# Mutating a Minibinder against a Nocardia MerR Family Regulator

The target was a MerR family transcriptional regulator from Nocardia xishanensis, possibly just one domain of the protein. The binder was a 64-residue helical minibinder.

Target sequence: MLEVNSRPAPEPDRSDFQTGLSIAEAARRTGVSVHTLRYYERAGLVVSAVGRTAAGRRRYQQLDLDWITICTKLRATGMPIRTIRRFAELISAGDGNEQERLALLEAHRADVTAKLTETQKNLELIDHKIDVYRSWLATGDASQLWAPRREAEAR

Starting binder: GSKDILANFFAAYRAYKIGRYLVDRGIATPAEAQELFQAARNGESPEELRRLLREIIRAWRARQ

Computed backbone of the complex, before any changes:
Amino acid sequence: MLEVNSRPAPEPDRSDFQTGLSIAEAARRTGVSVHTLRYYERAGLVVSAVGRTAAGRRRYQQLDLDWITICTKLRATGMPIRTIRRFAELISAGDGNEQERLALLEAHRADVTAKLTETQKNLELIDHKIDVYRSWLATGDASQLWAPRREAEAR
Amino acid sequence: GSKDILANFFAAYRAYKIGRYLVDRGIATPAEAQELFQAARNGESPEELRRLLREIIRAWRARQ
């Protein structure tokens, strides 16, 4: 199991209903790069109307950090960005579309299951090739050690 | 696991929107809204979340 060092923010936020974190602070908290966070924003993966400073800079709340963590985990399962975006859209639209949310997850489960099946077939192929090599090493070498010298050696 | 995080996220999302609404209108303090949000994040029951909300409203009325 991967252990993650817990690091406190330099200035702990007292409330999620006050000023949020900068993009750099959000990156540190979630373990993703600032580049990745900007990509998430451009790809439409945001689920909340996160406040912006007067300069237009995005401020991140704990809710946003939780969602970023979820997006990162979903990407690690191979979920297409288009599907994650649709999921975020459904959440932002509010209650009442839970069946559509479930359908997206069920479709992705089917995709992952198909990939698992394909990977298992590839593993079986490799296991078979390994078995062939092990058998050759066990019998070929032993045969040479105890077999009489063949007349195929050029004289 | 992932299921717990996602399930709690939906409740936390709703609690955050409610808390933001109440703080913006002066009905809840930021601390009260934070408590509601964290309760949802931690997976507390809908009954507990409703109880916290009722306490917020009661405290607000007492300040009027």

The site combined a hydrophobic patch, formed by target Val47, Leu63, Trp67, Ile70 and Ile91, with the acidic Asp66 and a loop carrying Asp16, Phe17 and Gln18. The binder's first helix laid Phe9 and Tyr13 on the patch, while its second reached the loop and Asp66.

Every structure and binding outcome described here was computed, not measured. Each candidate was made from the incumbent, the best design so far, and compared with it.

## Phe9 to Leu, Tyr13 to Ile and Phe37 to Tyr

When Phe9 to Leu, Tyr13 to Ile and Phe37 to Tyr were introduced, predicted binding weakened. Phe9 had touched the whole patch and target Asp66, but in the shifted pose leucine reached only Trp67 and Ile70. Ile13 kept target Leu63 while losing Val47, Ile91 and the tyrosine's hydrogen bond to the Val47 backbone. New hydrogen bonds from Tyr37 to target Asp66 and the Leu63 backbone apparently could not offset the loss of aromatic coverage.

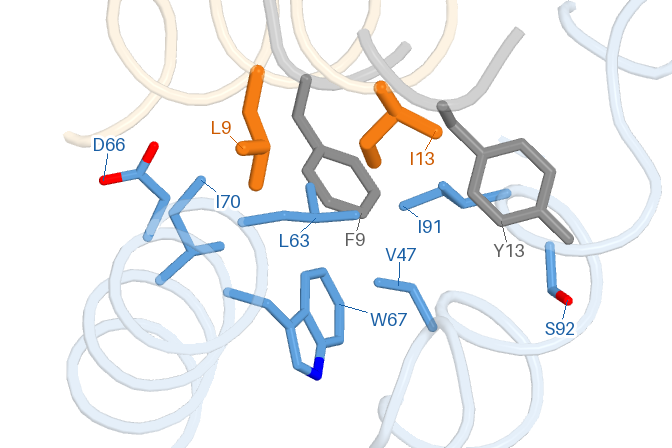
Phe9 to Leu and Tyr13 to Ile near target Val47, Leu63, Trp67 and Ile70, with old side chains gray, new ones orange and target residues blue. These views use one predicted model apiece and draw its polar contacts as dashes; the text goes by what most predictions agree on, which may be fewer bonds.

## Phe10 to Tyr and Arg41 to Gln

The computation for Phe10 to Tyr with Arg41 to Gln gave weaker binding. Tyr10 still lay against target Ile91, but the binder adopted a different pose. Arg41, on the second helix, had formed a salt bridge with target Asp66, whereas neutral glutamine touched only Ile70. Losing that charge pair was a plausible cause.

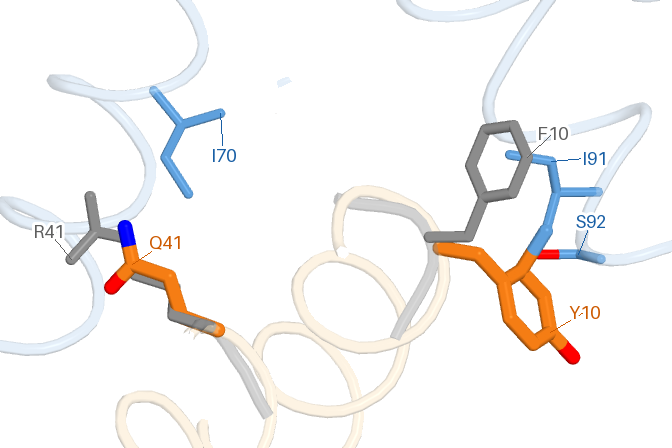
Phe10 to Tyr and Arg41 to Gln near target Ile70 and Ile91, with the old binder laid onto the new pose.

## Phe9 to Arg and Ala33 to Thr

The candidate carrying Phe9 to Arg and Ala33 to Thr was predicted to bind far more weakly than the incumbent. It could not be placed reliably, so its contacts were unknown. Arginine would bring a charge into the hydrophobic patch, and threonine might crowd target Phe17, against which Ala33 had rested.

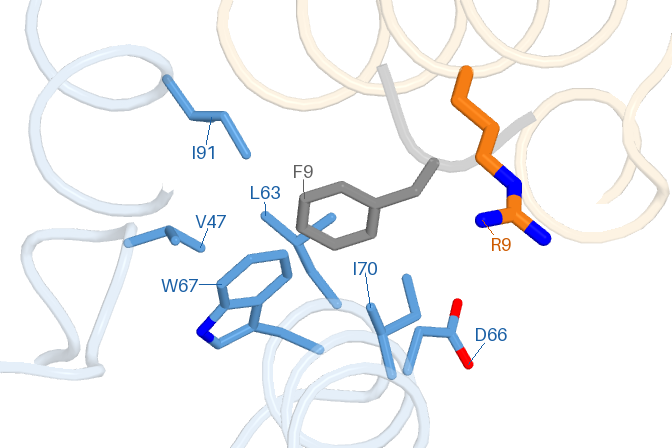
Phe9 to Arg, laid onto the earlier pose, near target Leu63, Asp66, Trp67 and Ile70.

## Phe9 to Val and Phe10 to Tyr

The binder was changed by Phe9 to Val and Phe10 to Tyr, and a large predicted impairment followed. No dependable pose emerged. Valine was probably too short to span the patch, and it favors helices less than phenylalanine does. The hydroxyl added beside target Ile91 may also have mattered.

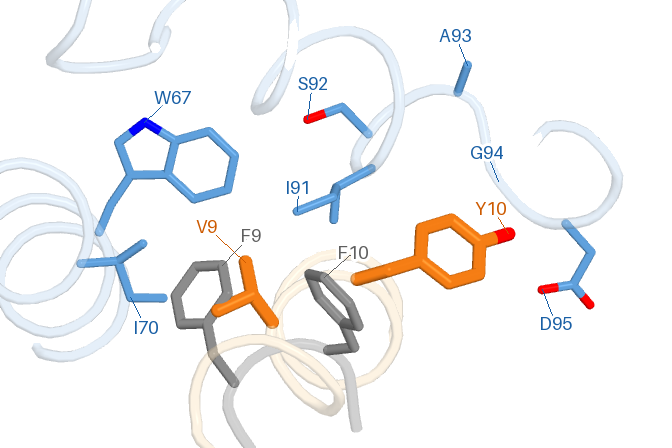
Phe9 to Val and Phe10 to Tyr near target Trp67, Ile70 and Ile91.

## Leu6 to Ile and Phe9 to Met

With Leu6 to Ile and Phe9 to Met introduced, modelled binding fell sharply. Leu6, one turn from Phe9, had contacted target Ile70 and Phe87. The candidate's placement was uncertain, but both replacements were hydrophobic, suggesting that the patch needed a particular shape as well as nonpolar character.

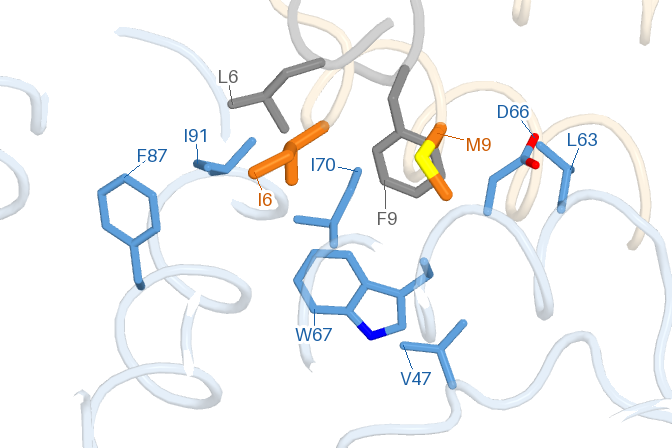
Leu6 to Ile and Phe9 to Met near target Trp67, Ile70, Phe87 and Ile91.

## Phe37 to Tyr and Gln38 to Glu

Computed binding for Phe37 to Tyr with Gln38 to Glu was about unchanged, and the incumbent stayed. In a shifted pose, Tyr37 kept target Gln62 and Leu63, lost Asp16, and hydrogen-bonded to Asp66 and the Leu63 backbone. Neither residue at binder position 38 made lasting contact. The new bonds may only have repaid the cost of taking a hydroxyl out of water.

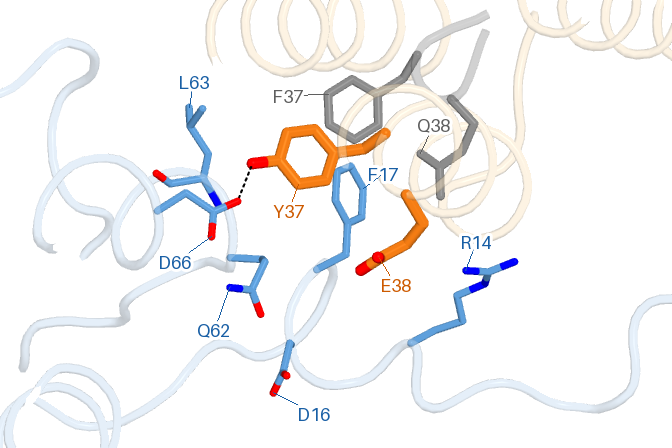
Phe37 to Tyr and Gln38 to Glu near target Gln62, Leu63 and Asp66.

## Phe10 to Gln and Gln34 to His

Evaluated together, Phe10 to Gln and Gln34 to His were predicted to bind more strongly than the incumbent. Gln10 traded packing on target Ile91 for a hydrogen bond to Arg101. Gln34 had bonded to the backbone of target Asp16, and His34 both packed and hydrogen-bonded with that residue. Binder Tyr16 also gained target Gln61, and binder Pro30 gained Gln18. Polar partners seemed to suit these edges of the site, though neither mutation could be credited alone. Both were carried forward.

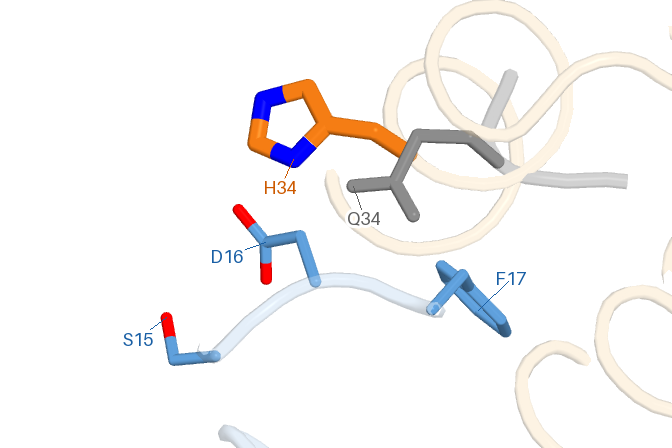
Gln34 to His beside target Ser15, Asp16 and Phe17.

## Ile5 to Thr and Glu32 to Trp

Ile5 to Thr and Glu32 to Trp were applied next, and the predicted effect was weaker binding. Ile5 had rested on target Asp66 and Ile70, but the smaller, more polar threonine only grazed Ile70. Trp32 brushed target Arg7, where glutamate had held no contact. The shifted pose also brought binder Arg51 near Arg7, so charge repulsion may have compounded the lost packing.

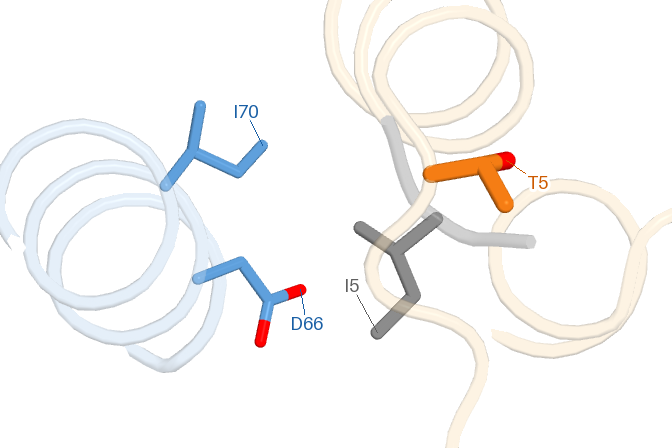
Ile5 to Thr beside target Asp66 and Ile70.

## Leu6 to His, Arg20 to Ala and Ala31 to Leu

Once Leu6 to His, Arg20 to Ala and Ala31 to Leu were introduced, expected binding weakened greatly. The complex had no trustworthy arrangement. Histidine would put a polar ring beside target Ile70, and alanine would remove the long side chain that had lain against target Phe17. Ala31 had made no stable contact, making it a less obvious suspect.

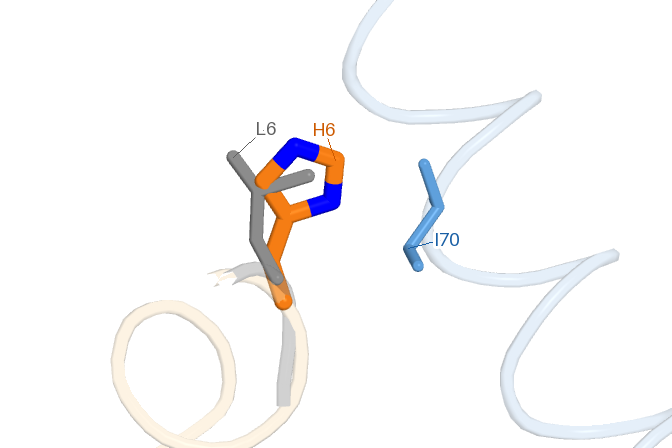
Leu6 to His, laid onto the earlier pose, beside target Ile70.

## Ala33 to Ile and Arg41 to Met

For Ala33 to Ile with Arg41 to Met, the computed result was weaker binding. The binder settled differently, with residue 33 moving from target Phe17 to Leu63. Met41 touched target Ile70 and could not keep the Asp66 salt bridge. As with glutamine here, losing the charge accompanied a changed pose, although the bulkier Ile33 could also have displaced the helix.

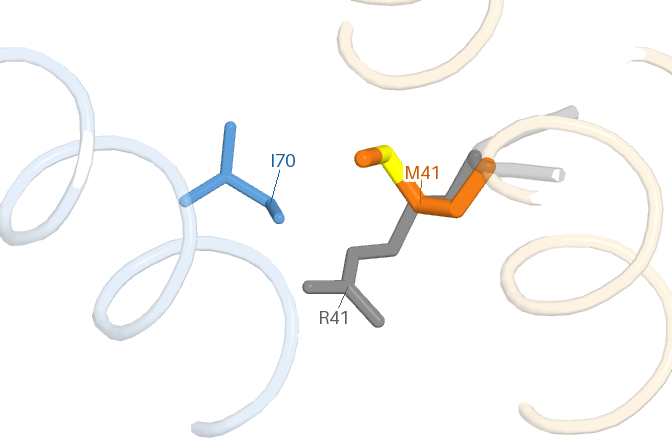
Arg41 to Met beside target Ile70, with the old binder laid onto the new pose.

## Gln10 to Asn, Arg20 to Glu and Arg41 to Gly

A candidate combining Gln10 to Asn, Arg20 to Glu and Arg41 to Gly was predicted to bind much more weakly. With its pose unresolved, several explanations remained open. Asparagine might fall short of target Arg101, and glutamate would replace the arginine on target Phe17 with a negative charge near an acidic loop. Glycine would remove the Asp66 salt bridge and could loosen the helix.

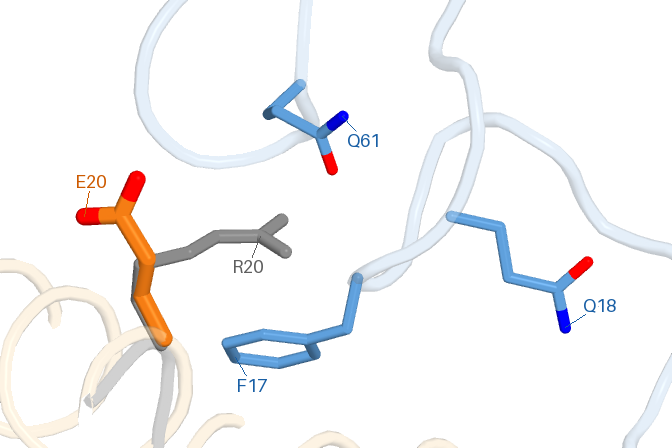
Arg20 to Glu, laid onto the earlier pose, near target Phe17, Gln18 and Gln61.

## Phe9 to Leu and Pro30 to Met

The binder received Phe9 to Leu and Pro30 to Met, and a severe predicted impairment resulted. No convincing pose was found. Leucine had already covered less of the patch in an earlier candidate. Pro30 had touched target Gln18 from the start of the second helix, a place that suits proline, so its replacement may have added to the cost.

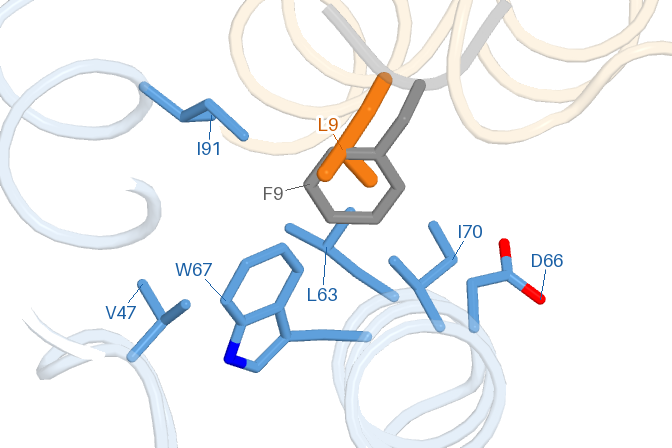
Phe9 to Leu near target Val47, Leu63, Trp67, Ile70 and Ile91.

## Leu6 to Phe, Phe37 to Tyr and Gln38 to Glu

When Leu6 to Phe, Phe37 to Tyr and Gln38 to Glu were introduced, predicted binding improved. Leu6 had been touching only target Ile70, while the larger ring also reached Lys73 and Leu74. Tyr37 added a hydrogen bond to target Asp66, and Glu38 skimmed Gln62. As the pose shifted, binder Pro30 moved from target Gln18 to Phe17, His34 engaged Gln18, and Tyr16 left Gln61.

The mutations at 37 and 38 had been roughly neutral before, which pointed toward Phe6. That comparison used an earlier incumbent, however, so it did not settle the credit. All three were kept.

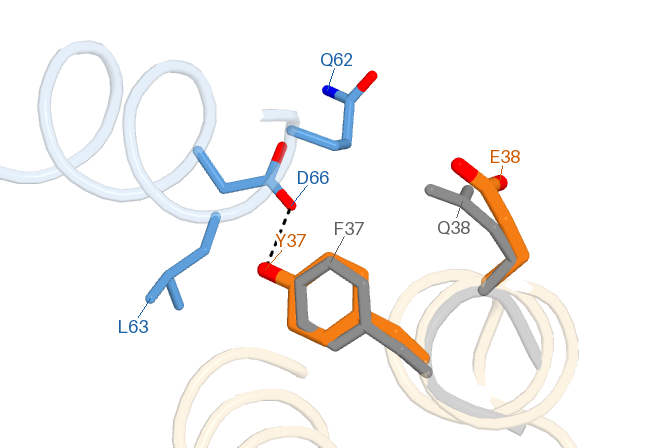
Phe37 to Tyr and Gln38 to Glu near target Gln62, Leu63 and Asp66, with the old binder laid onto the new pose.

## Glu32 to Arg and Glu48 to Tyr

The computation for Glu32 to Arg with Glu48 to Tyr gave tighter binding, and both were carried forward. Neither position, on the second and third helices respectively, held a persistent target contact before or after, so direct contacts did not explain the gain. The pose shifted: binder Tyr16 regained target Gln61, Val23 reached Phe17, and Pro30 recovered Gln18 as His34 released it. Removing negative charge may have helped near an acidic site.

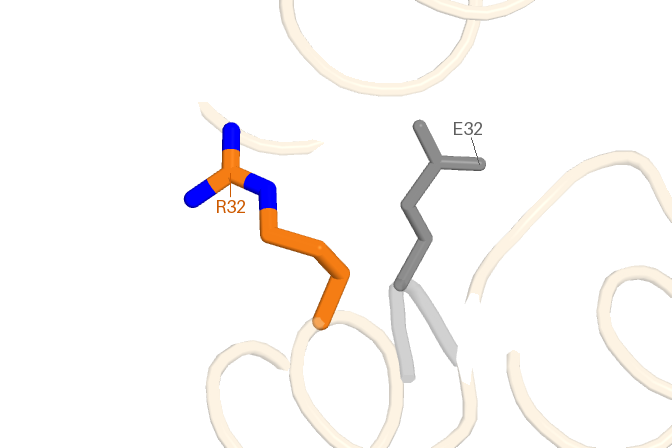
Glu32 to Arg, with no target residue close enough to be drawn.

## Tyr16 to Leu and Tyr37 to Asp

Evaluated as a pair, Tyr16 to Leu and Tyr37 to Asp were expected to bind far more weakly than the incumbent. The candidate lacked a reliable pose. Both tyrosines had contacted target Phe17 and Leu63, bridging the loop and the patch. Leucine would offer less surface, and aspartate would set a negative charge near target Asp66, the former partner of Tyr37's hydroxyl.

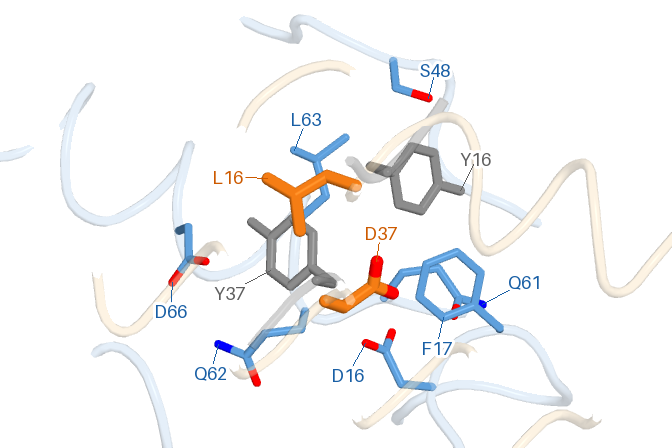
Tyr16 to Leu and Tyr37 to Asp, laid onto the earlier pose, near target Phe17, Leu63 and Asp66.

## Phe6 to Leu and Phe9 to Tyr

The binder was altered by Phe6 to Leu and Phe9 to Tyr, and predicted binding dropped steeply. Leu6 kept target Ile70 but lost Leu74. Tyr9 retained the phenylalanine's contacts and added a hydrogen bond to the target Leu63 backbone. Yet binder Tyr13 lost its bond to the Val47 backbone, and His34 stopped packing on target Asp13 and Asp16. Accommodating the hydroxyl may have disturbed the wider interface, though the smaller Leu6 could share the blame.

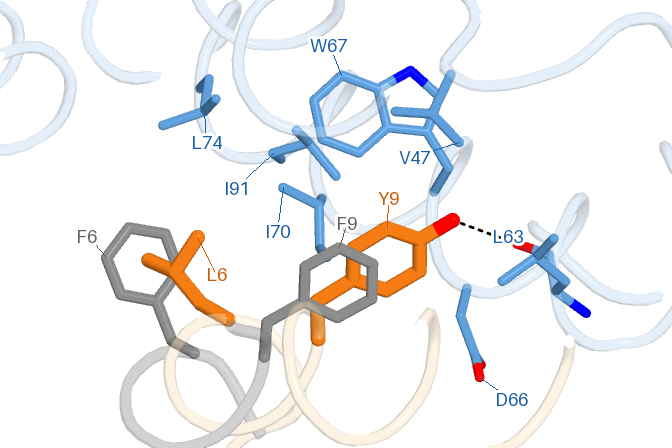
Phe6 to Leu and Phe9 to Tyr near target Leu63, Trp67, Ile70 and Leu74.

## Phe6 to Met, Tyr16 to Met and Tyr37 to Lys

With Phe6 to Met, Tyr16 to Met and Tyr37 to Lys introduced, computed binding weakened drastically. The binder's position was left uncertain. Flexible chains replaced rings that had covered target Ile70, Leu74, Phe17 and Leu63. Lysine could in principle pair with target Asp66, but neither charge tried at binder position 37 had fared well, suggesting that aromatic packing mattered there.

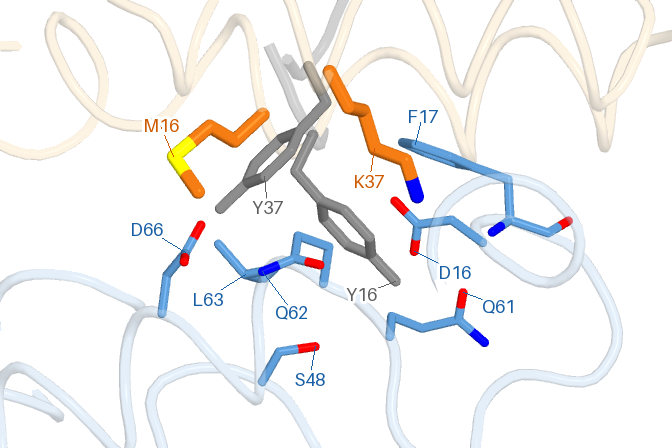
Tyr16 to Met and Tyr37 to Lys, laid onto the earlier pose, near target Phe17, Leu63 and Asp66.

## The final design and what the target wants

The best design came from the Glu32 to Arg and Glu48 to Tyr candidate, which also carried Phe6, Gln10, His34, Tyr37 and Glu38. It was predicted to bind far better than the start, with a confidently modelled interface.

Final binder: GSKDIFANFQAAYRAYKIGRYLVDRGIATPARAHELYEAARNGESPEYLRRLLREIIRAWRARQ

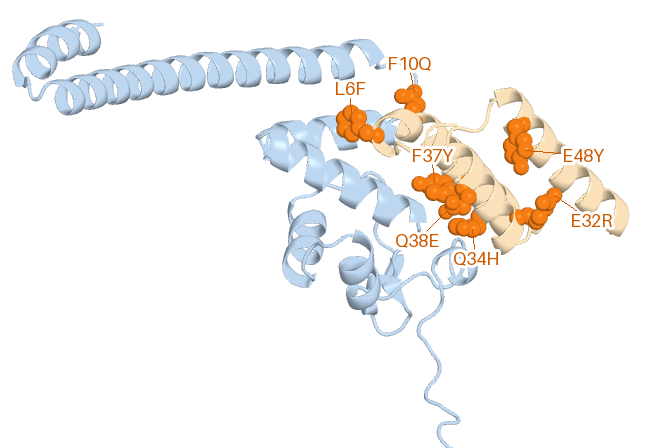
The final complex, with the target pale blue, the binder pale orange and side chains that differ from the start as orange spheres.

The predictions favored an aromatic core on the hydrophobic patch, centered on binder Phe9. Every candidate replacing it fared worse, although each carried other mutations too. Around it, they favored hydrophobic Ile5 and Phe6 over target Ile70, with Phe6 reaching Leu74, and Tyr13 bonding to the Val47 backbone.

Toward the loop, they favored binder Tyr16 and Tyr37 spanning target Phe17 and Leu63, with Arg20, Val23, Pro30 and a small Ala33 gathered around Phe17. Target Asp16 was well served by His34, and Asp66 by the Tyr37 hydroxyl and a positive Arg41. Support for binder Gln10, Arg32, Glu38 and Tyr48 was less direct, since none held a steady contact in the final model.

The predictions disfavored shrinking the core rings, placing polar or charged groups on the patch, and removing the Asp66 salt bridge. An added hydrogen bond was no guarantee of improvement, particularly when packing was lost elsewhere.